Q: What chemical problem does this site on the DUF91 domain-containing protein from a Candidatus Woesearchaeota archaeon pose?

A: Its strands and a neighbouring helix mix aliphatic and aromatic side chains with charged ones. A binder has to cover greasy surface while leaving polar groups with partners or water. All structures and effects here come from computation, not experiment.

Q: The target is: MYVEELSSIIEDEYDFVLRNIPIYSKRNRLVGEIDLMGIKDDKIDVYEVKCSHRIVKAQKQLKKIKKYYKDKVRNTFFFCGESGALLSV

The starting nanobody, our first incumbent, is: QVKLQESGGGLVQPGGSLRLSCASSVPIFSEYLMGWYRQAPGKQRELVAGIDFDGIINYADSVKGRFTISRDDAKNTVFLQMNSLTTEDTAVYYCNAYSVLSGSGPQYWGQGTQVTVSS

Folding the sequences together gives this model.
Amino acid sequence: MYVEELSSIIEDEYDFVLRNIPIYSKRNRLVGEIDLMGIKDDKIDVYEVKCSHRIVKAQKQLKKIKKYYKDKVRNTFFFCGESGALLSV
Amino acid sequence: QVKLQESGGGLVQPGGSLRLSCASSVPIFSEYLMGWYRQAPGKQRELVAGIDFDGIINYADSVKGRFTISRDDAKNTVFLQMNSLTTEDTAVYYCNAYSVLSGSGPQYWGQGTQVTVSS
């Protein structure tokens, strides 16, 4: 629900907007999931979506994503579904 | 290694149609975002049409209703049907395959095919 709402808000800024993207370790173990990813200019923006304002938990998840994608990550954001707040983190 | 080969470009009059093809040397549709991009002289390369690995399609606003992206999974080929062409569509058209799921995964570009719309 909130992921679909956010996707419609940001979709015009990107070449692709992808949802629920799994991340696997080198040993092919599921280590995380990206809620929303925007792709443009050979870079990605990553959005973590929570119902409430759980920014610390979102930041931990975004650190994993940054390690996985390294220099391909341009921006990381947190979206709070209840308030509609979108924060660069 | 993914190799992409575009074909179908050429010279066409305004109002005309062209169909571009992008053939891949390997199966691509389960792992790659496929896109048609174009670059006109003096302009930045822009997405024209994209199809993700779930088959969801997006178009640039400037081509909606005129262009159609499609794929043939058995032939590992992506197509771009271009109708109602205008001089604004003149550009080199590139096919792109992007493996975003594998982190530092590769992005592959075709060599490009010239489309020229001129009266």
């Amino acid at each position: 629900m909130y992921v679909e709402e956010l996707s419609s808000i940001i979709e015009d800024e990107y070449d692709f907007v992808l949802r629920n993207i799994p991340i696997y370790s080198k040993r092919n173990r599921l280590v995380g999931e990206i809620d929303l990813m925007g792709i443009k200019d050979d870079k990605i923006d990553v959005y973590e979506v929570k119902c409430s304002h759980r920014i610390v938990k979102a930041q931990k998840q975004l650190k994993k994503i940054k390690k996985y994608y390294k220099d391909k990550v341009r921006n990381t954001f947190f979206f709070c579904g209840e308030s509609g707040a979108l924060l660069s983190v | 290694q993914v190799k992409l080969q575009e074909s179908g470009g050429g010279l066409v009059q305004p109002g005309g149609s062209l169909r571009l093809s992008c053939a891949s040397s390997v199966p691509i549709f389960s792992e790659y975002l496929m896109g048609w991009y174009r670059q006109a002289p003096g302009k930045q390369r822009e997405l024209v049409a994209g199809i993700d690995f779930d088959g969801i399609i997006n178009y640039a606003d400037s081509v909606k209703g005129r262009f159609t992206i499609s794929r043939d999974d058995a032939k590992n080929t992506v197509f771009l049907q271009m109708n109602s062409l205008t001089t604004e569509d003149t550009a080199v058209y590139y096919c792109n395959a992007y493996s975003v799921l594998s982190g530092s995964g590769p992005q592959y570009w075709g060599q490009g095919t010239q489309v020229t719309v001129s009266s």

With each chain numbered sequentially, not by an antibody scheme, what does G50R in the binder's CDR2 do?

A: It is predicted to weaken binding greatly. G50 only grazes target F16, and the arginine mutant has no reliable pose. A long, charged side chain probably lacks room here.

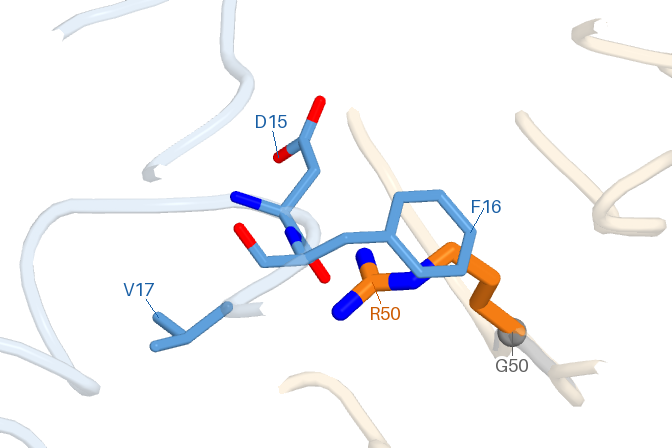
G50R laid onto the incumbent's pose near target D15, F16 and V17, with the old residue gray, the new orange and the target blue. Only one of the repeated predictions is pictured each time, with dashes for its possible hydrogen bonds; the text goes by what most predictions agree on, which may be fewer bonds.

Q: What about Y98S with L101Y, in CDR3?

A: Computed binding goes down. In the incumbent, Y98 rests on target I39, while L101 meets target I21 and hydrogen-bonds through its backbone to target Y68. The mutant cannot be placed with confidence, and either edit could be responsible.

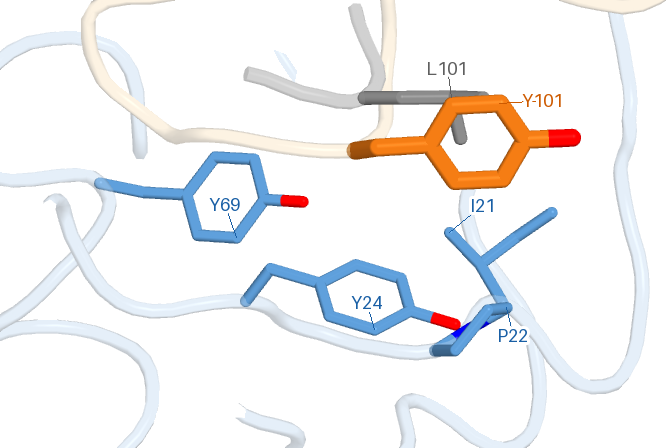
L101Y with target I21, P22, Y24 and Y69.

Q: And Y98A alone?

A: It is predicted to be deleterious. Again no dependable pose emerges. A methyl group presumably cannot replace the ring's cover over target I39.

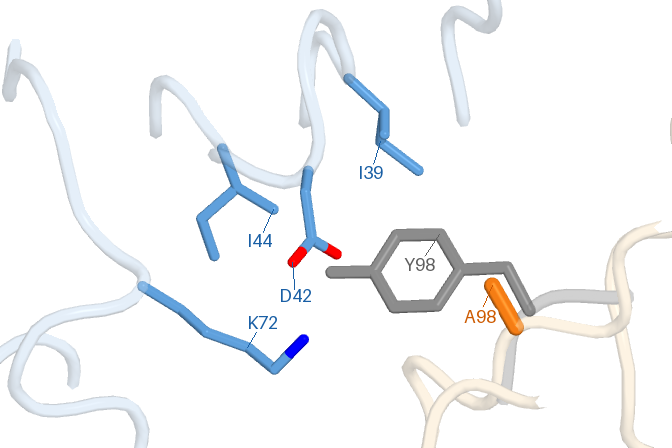
Y98A with target I39, D42, I44 and K72.

Q: How does M34V in CDR1 fare?

A: It is predicted to be neutral, so the incumbent stays. Methionine and valine both merely brush target F16, suggesting little role at the interface. Binder Y98 gains contact with target K72, to no clear benefit.

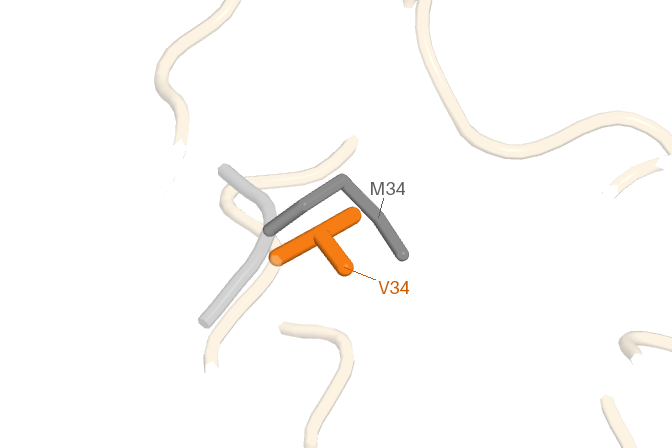
M34V, with no target residue close enough to draw.

Q: What does G103P do in CDR3?

A: It is predicted to improve binding and joins the incumbent. Glycine only skims target Y68, Y69 and K72, whereas proline lies against both tyrosines. Its ring suits aromatic faces and may also stiffen the loop. Binder L33 gains target I39 and binder Y98 hydrogen-bonds to the target D42 backbone, though binder F53 and V100 give up some contacts.

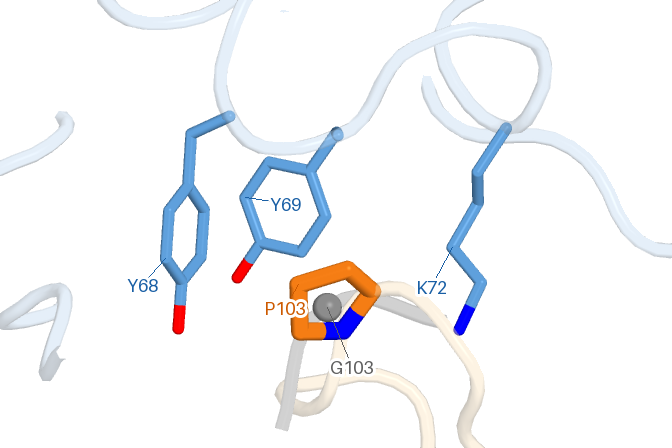
G103P with target Y68, Y69 and K72.

Q: And I51M, in CDR2?

A: Computed binding is about unchanged, and the edit is not kept. Either side chain hardly reaches target F16, so this hydrophobic swap seems to matter little, even though framework L47 now touches that ring.

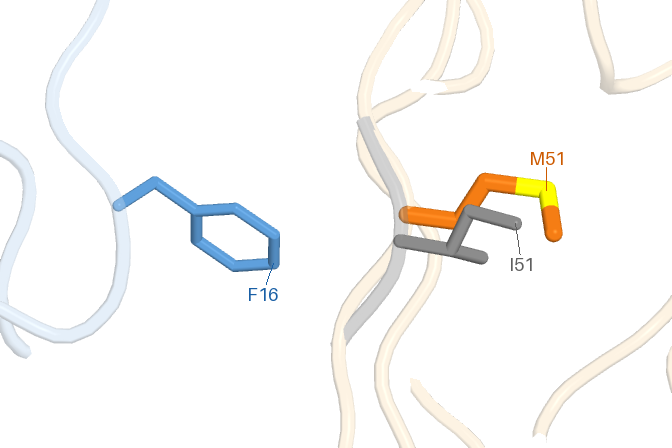
I51M with target F16.

Q: What about L101F, S104D and G105L together?

A: This CDR3 mutant is predicted to strengthen binding and becomes the incumbent. G105 offered a backbone hydrogen bond to target K72; leucine instead nestles against target Y69 and K72, whose long hydrocarbon stem suits a greasy partner. F101 keeps target I21 but loses M37, and its backbone bond moves from target Y69 to Y68. D104 comes faintly within reach of that lysine, where serine had no lasting contact. No single edit can be credited.

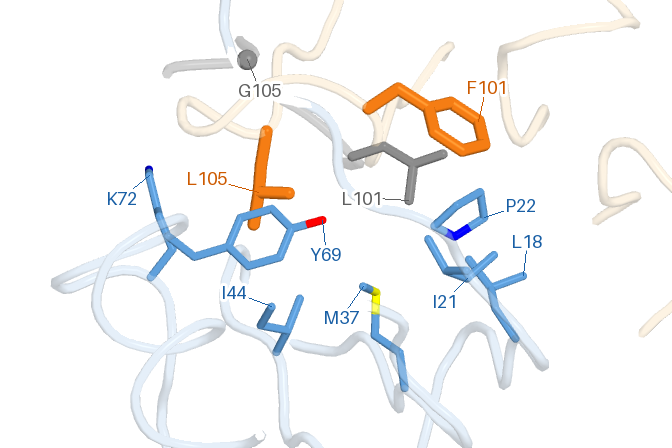
L101F and G105L with target L18, I21, P22, M37, I44, Y69 and K72.

Q: How does L33M with L105Q compare?

A: It is inferior by the score. In CDR1, M33 keeps leucine's contacts with target F16 and L18 and adds I39. Q105, however, lets go of target Y69 and K72, and binder D52, F53 and F101 also lose contacts. A polar amide may suit that patch poorly, but the edits are not separated.

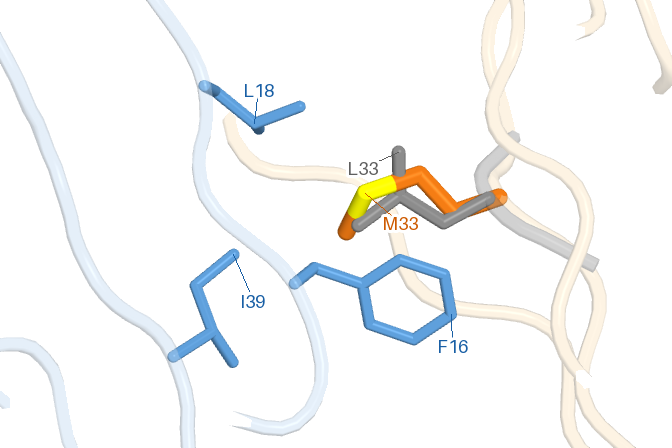
L33M with target F16, L18 and I39.

Q: What happens with Y98M, V100Y and L105W?

A: Computed binding falls sharply. M98 still covers target I39, Y100 trades target M37 for I21, and W105 extends leucine's reach to target M37, I39 and I44. Meanwhile, framework Y37 loses its hydrogen bond to target D15, and binder F53 leaves target I21. The added bulk may lever the binder out of position despite the broader contact.

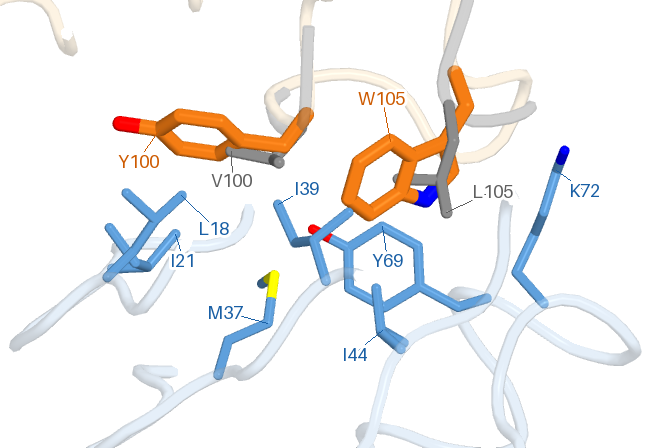
L105W and V100Y with target L18, I21, M37, I39, I44, Y69 and K72.

Q: And I51W?

A: It is predicted to impair binding severely. Isoleucine scarcely meets target F16, yet tryptophan leaves no trustworthy pose. Since methionine is tolerated, the large, rigid ring may disturb the nanobody's own packing.

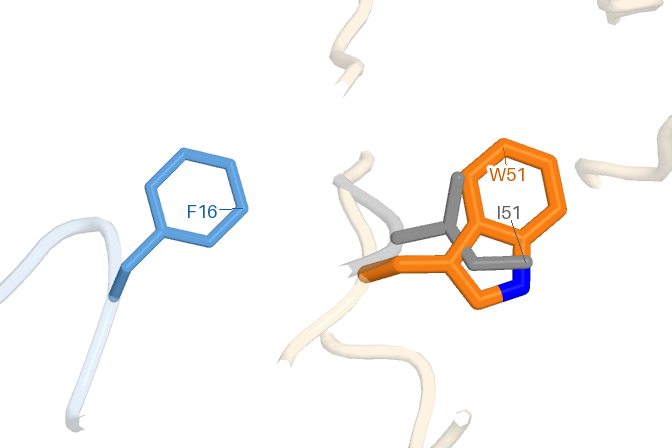
I51W laid onto the incumbent's pose near target F16.

Q: What about G50R combined with I51V and F53Y?

A: The mutant is far inferior by the score. R50 presses on target F16, V51 drifts out of contact, and Y53 covers target L18 and I21 as phenylalanine did. Binder Y37, L47 and N58 all lose their hold on target D15. Arginine is the likeliest cause, given its result alone.

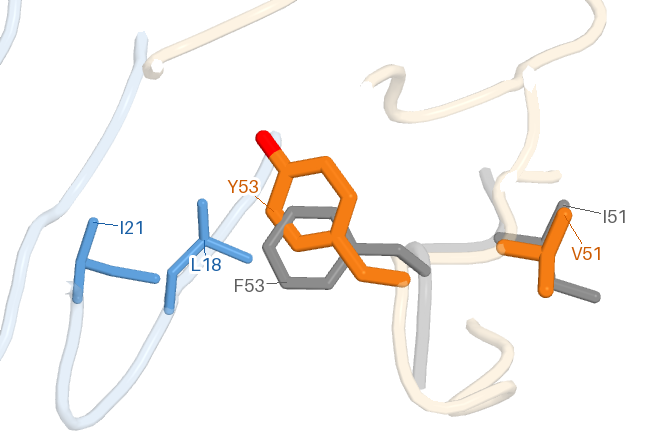
F53Y and I51V with target L18 and I21.

Q: How do I51L, Y98F and F101W fare together?

A: They are predicted to be neutral and are not carried forward. L51 stays marginal to target F16, and F98 retains target I39, hinting that the hydroxyl is dispensable. W101 adds target P22 to I21 but drops the backbone bond to target Y68. Binder L105 gains a contact while binder D52, F53 and Q107 lose some, so gains and losses may cancel.

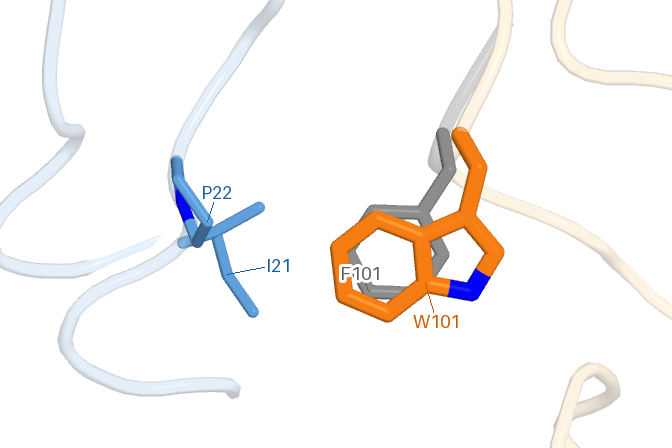
F101W with target I21 and P22.

Q: What does G50H do?

A: It is predicted to be strongly deleterious. Unlike glycine, histidine leans on target F16 and hydrogen-bonds to the target D15 backbone, but binder Y37 and N58 lose their own bonds to that aspartate. As with arginine, a large side chain seems to displace its neighbours.

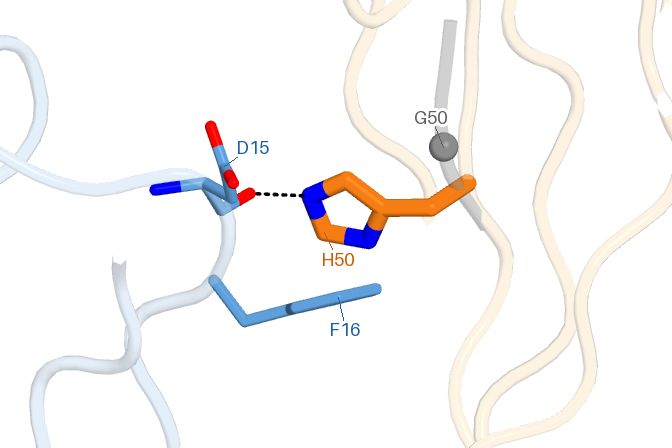
G50H with target D15 and F16.

Q: And L33A?

A: Predicted binding weakens. Leucine spans target F16 and L18, while alanine reaches only the phenylalanine. New contacts from binder V100 and L105 apparently cannot make up for the uncovered hydrophobic surface.

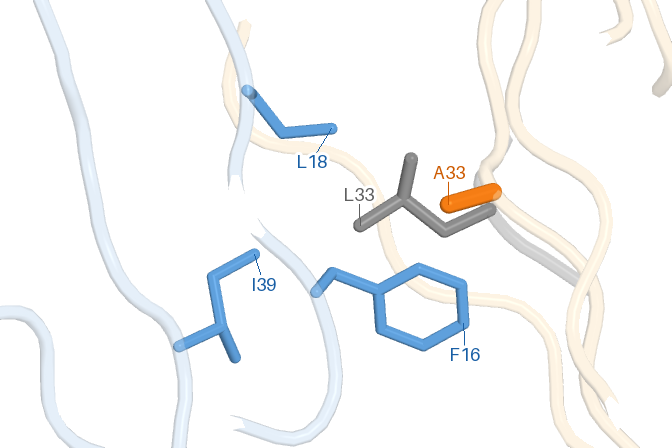
L33A with target F16, L18 and I39.

Q: What about D54R in CDR2 with Q107S in CDR3?

A: The pair is predicted to be beneficial and enters the incumbent. D54 had no stable partner, whereas R54 hydrogen-bonds to the backbone of target R19 and N20; arginine has the reach and donor groups to serve backbone carbonyls. S107 gives up glutamine's hydrogen bond to target D42, and binder L47 gains target F16. Arginine is the plausible contributor, though it is not isolated.

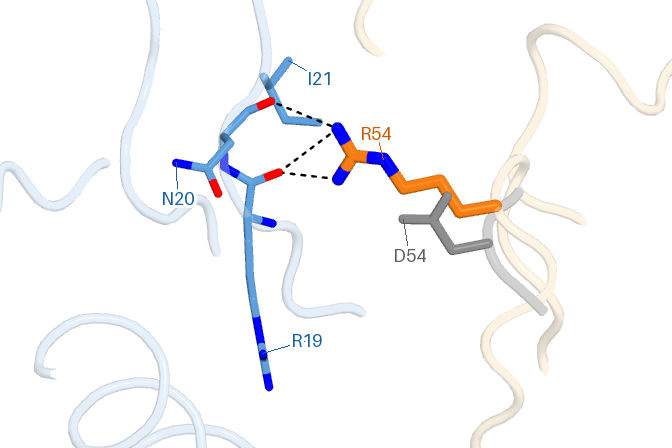
D54R with target R19, N20 and I21.

Q: And E31R, I56K and N58S?

A: Computed binding stays about level, so the incumbent stands. Position 31 in CDR1 remains off the interface. In CDR2, K56 forms a salt bridge with target E11 where isoleucine had no firm contact, but S58 loses asparagine's bond to the target D15 backbone. These changes may offset each other.

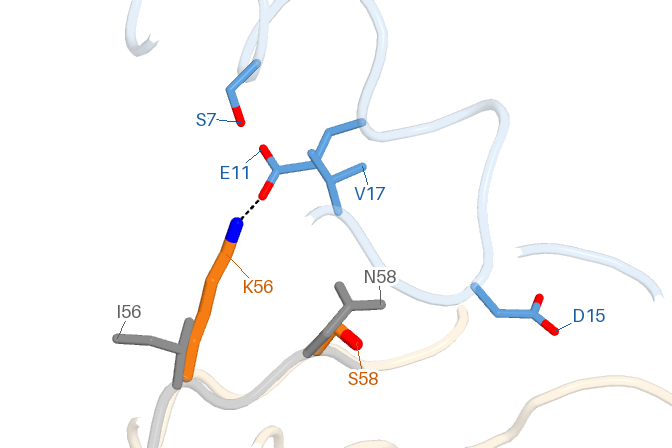
I56K and N58S with target S7, E11, D15 and V17.

Q: Which design is best overall?

A: The one carrying D54R, L101F, G103P, S104D, G105L and Q107S. It has a confidently modelled interface and is predicted to bind far better than the start.

Its sequence is: QVKLQESGGGLVQPGGSLRLSCASSVPIFSEYLMGWYRQAPGKQRELVAGIDFRGIINYADSVKGRFTISRDDAKNTVFLQMNSLTTEDTAVYYCNAYSVFSPDLPSYWGQGTQVTVSS

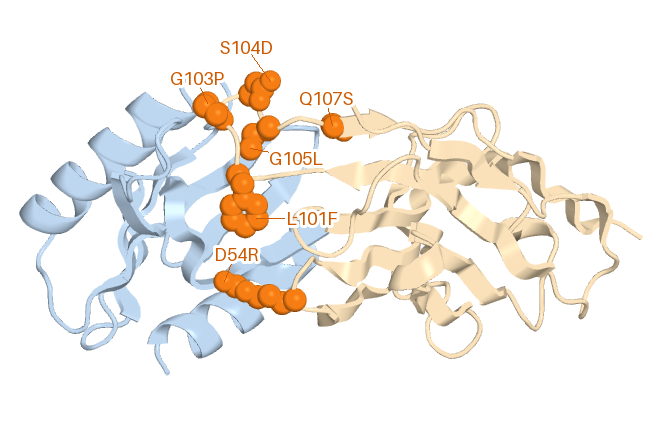
The final complex, with the target pale blue, the binder pale orange and side chains that differ from the start as orange spheres.

Q: What does this target want from a binder?

A: The predictions favor hydrophobic cover over its strands: a leucine-sized side chain at binder 33 on target F16 and L18, aromatics at binder 53 and 98 on target I21 and I39, and a compact valine at binder 100 on target L18 and M37. Around target Y68, Y69 and K72, they favor proline at binder 103 and leucine at 105, with backbone hydrogen bonds from binder 100 and 101, the latter a phenylalanine.

They also favor polar anchors: binder Y37 and N58 on target D15, and probably R54 on the backbone of target R19 and N20. Glycine is preferred at binder 50, and a medium-sized hydrophobic residue at 51.

They argue against bulk at binder 50, tryptophan at 51, and alanine at 33 or 98. Less certainly, since these edits come in combinations, they disfavor glutamine at 105 and large rings at both 100 and 105. New contacts are a poor predicted bargain when they cost the hold on target D15.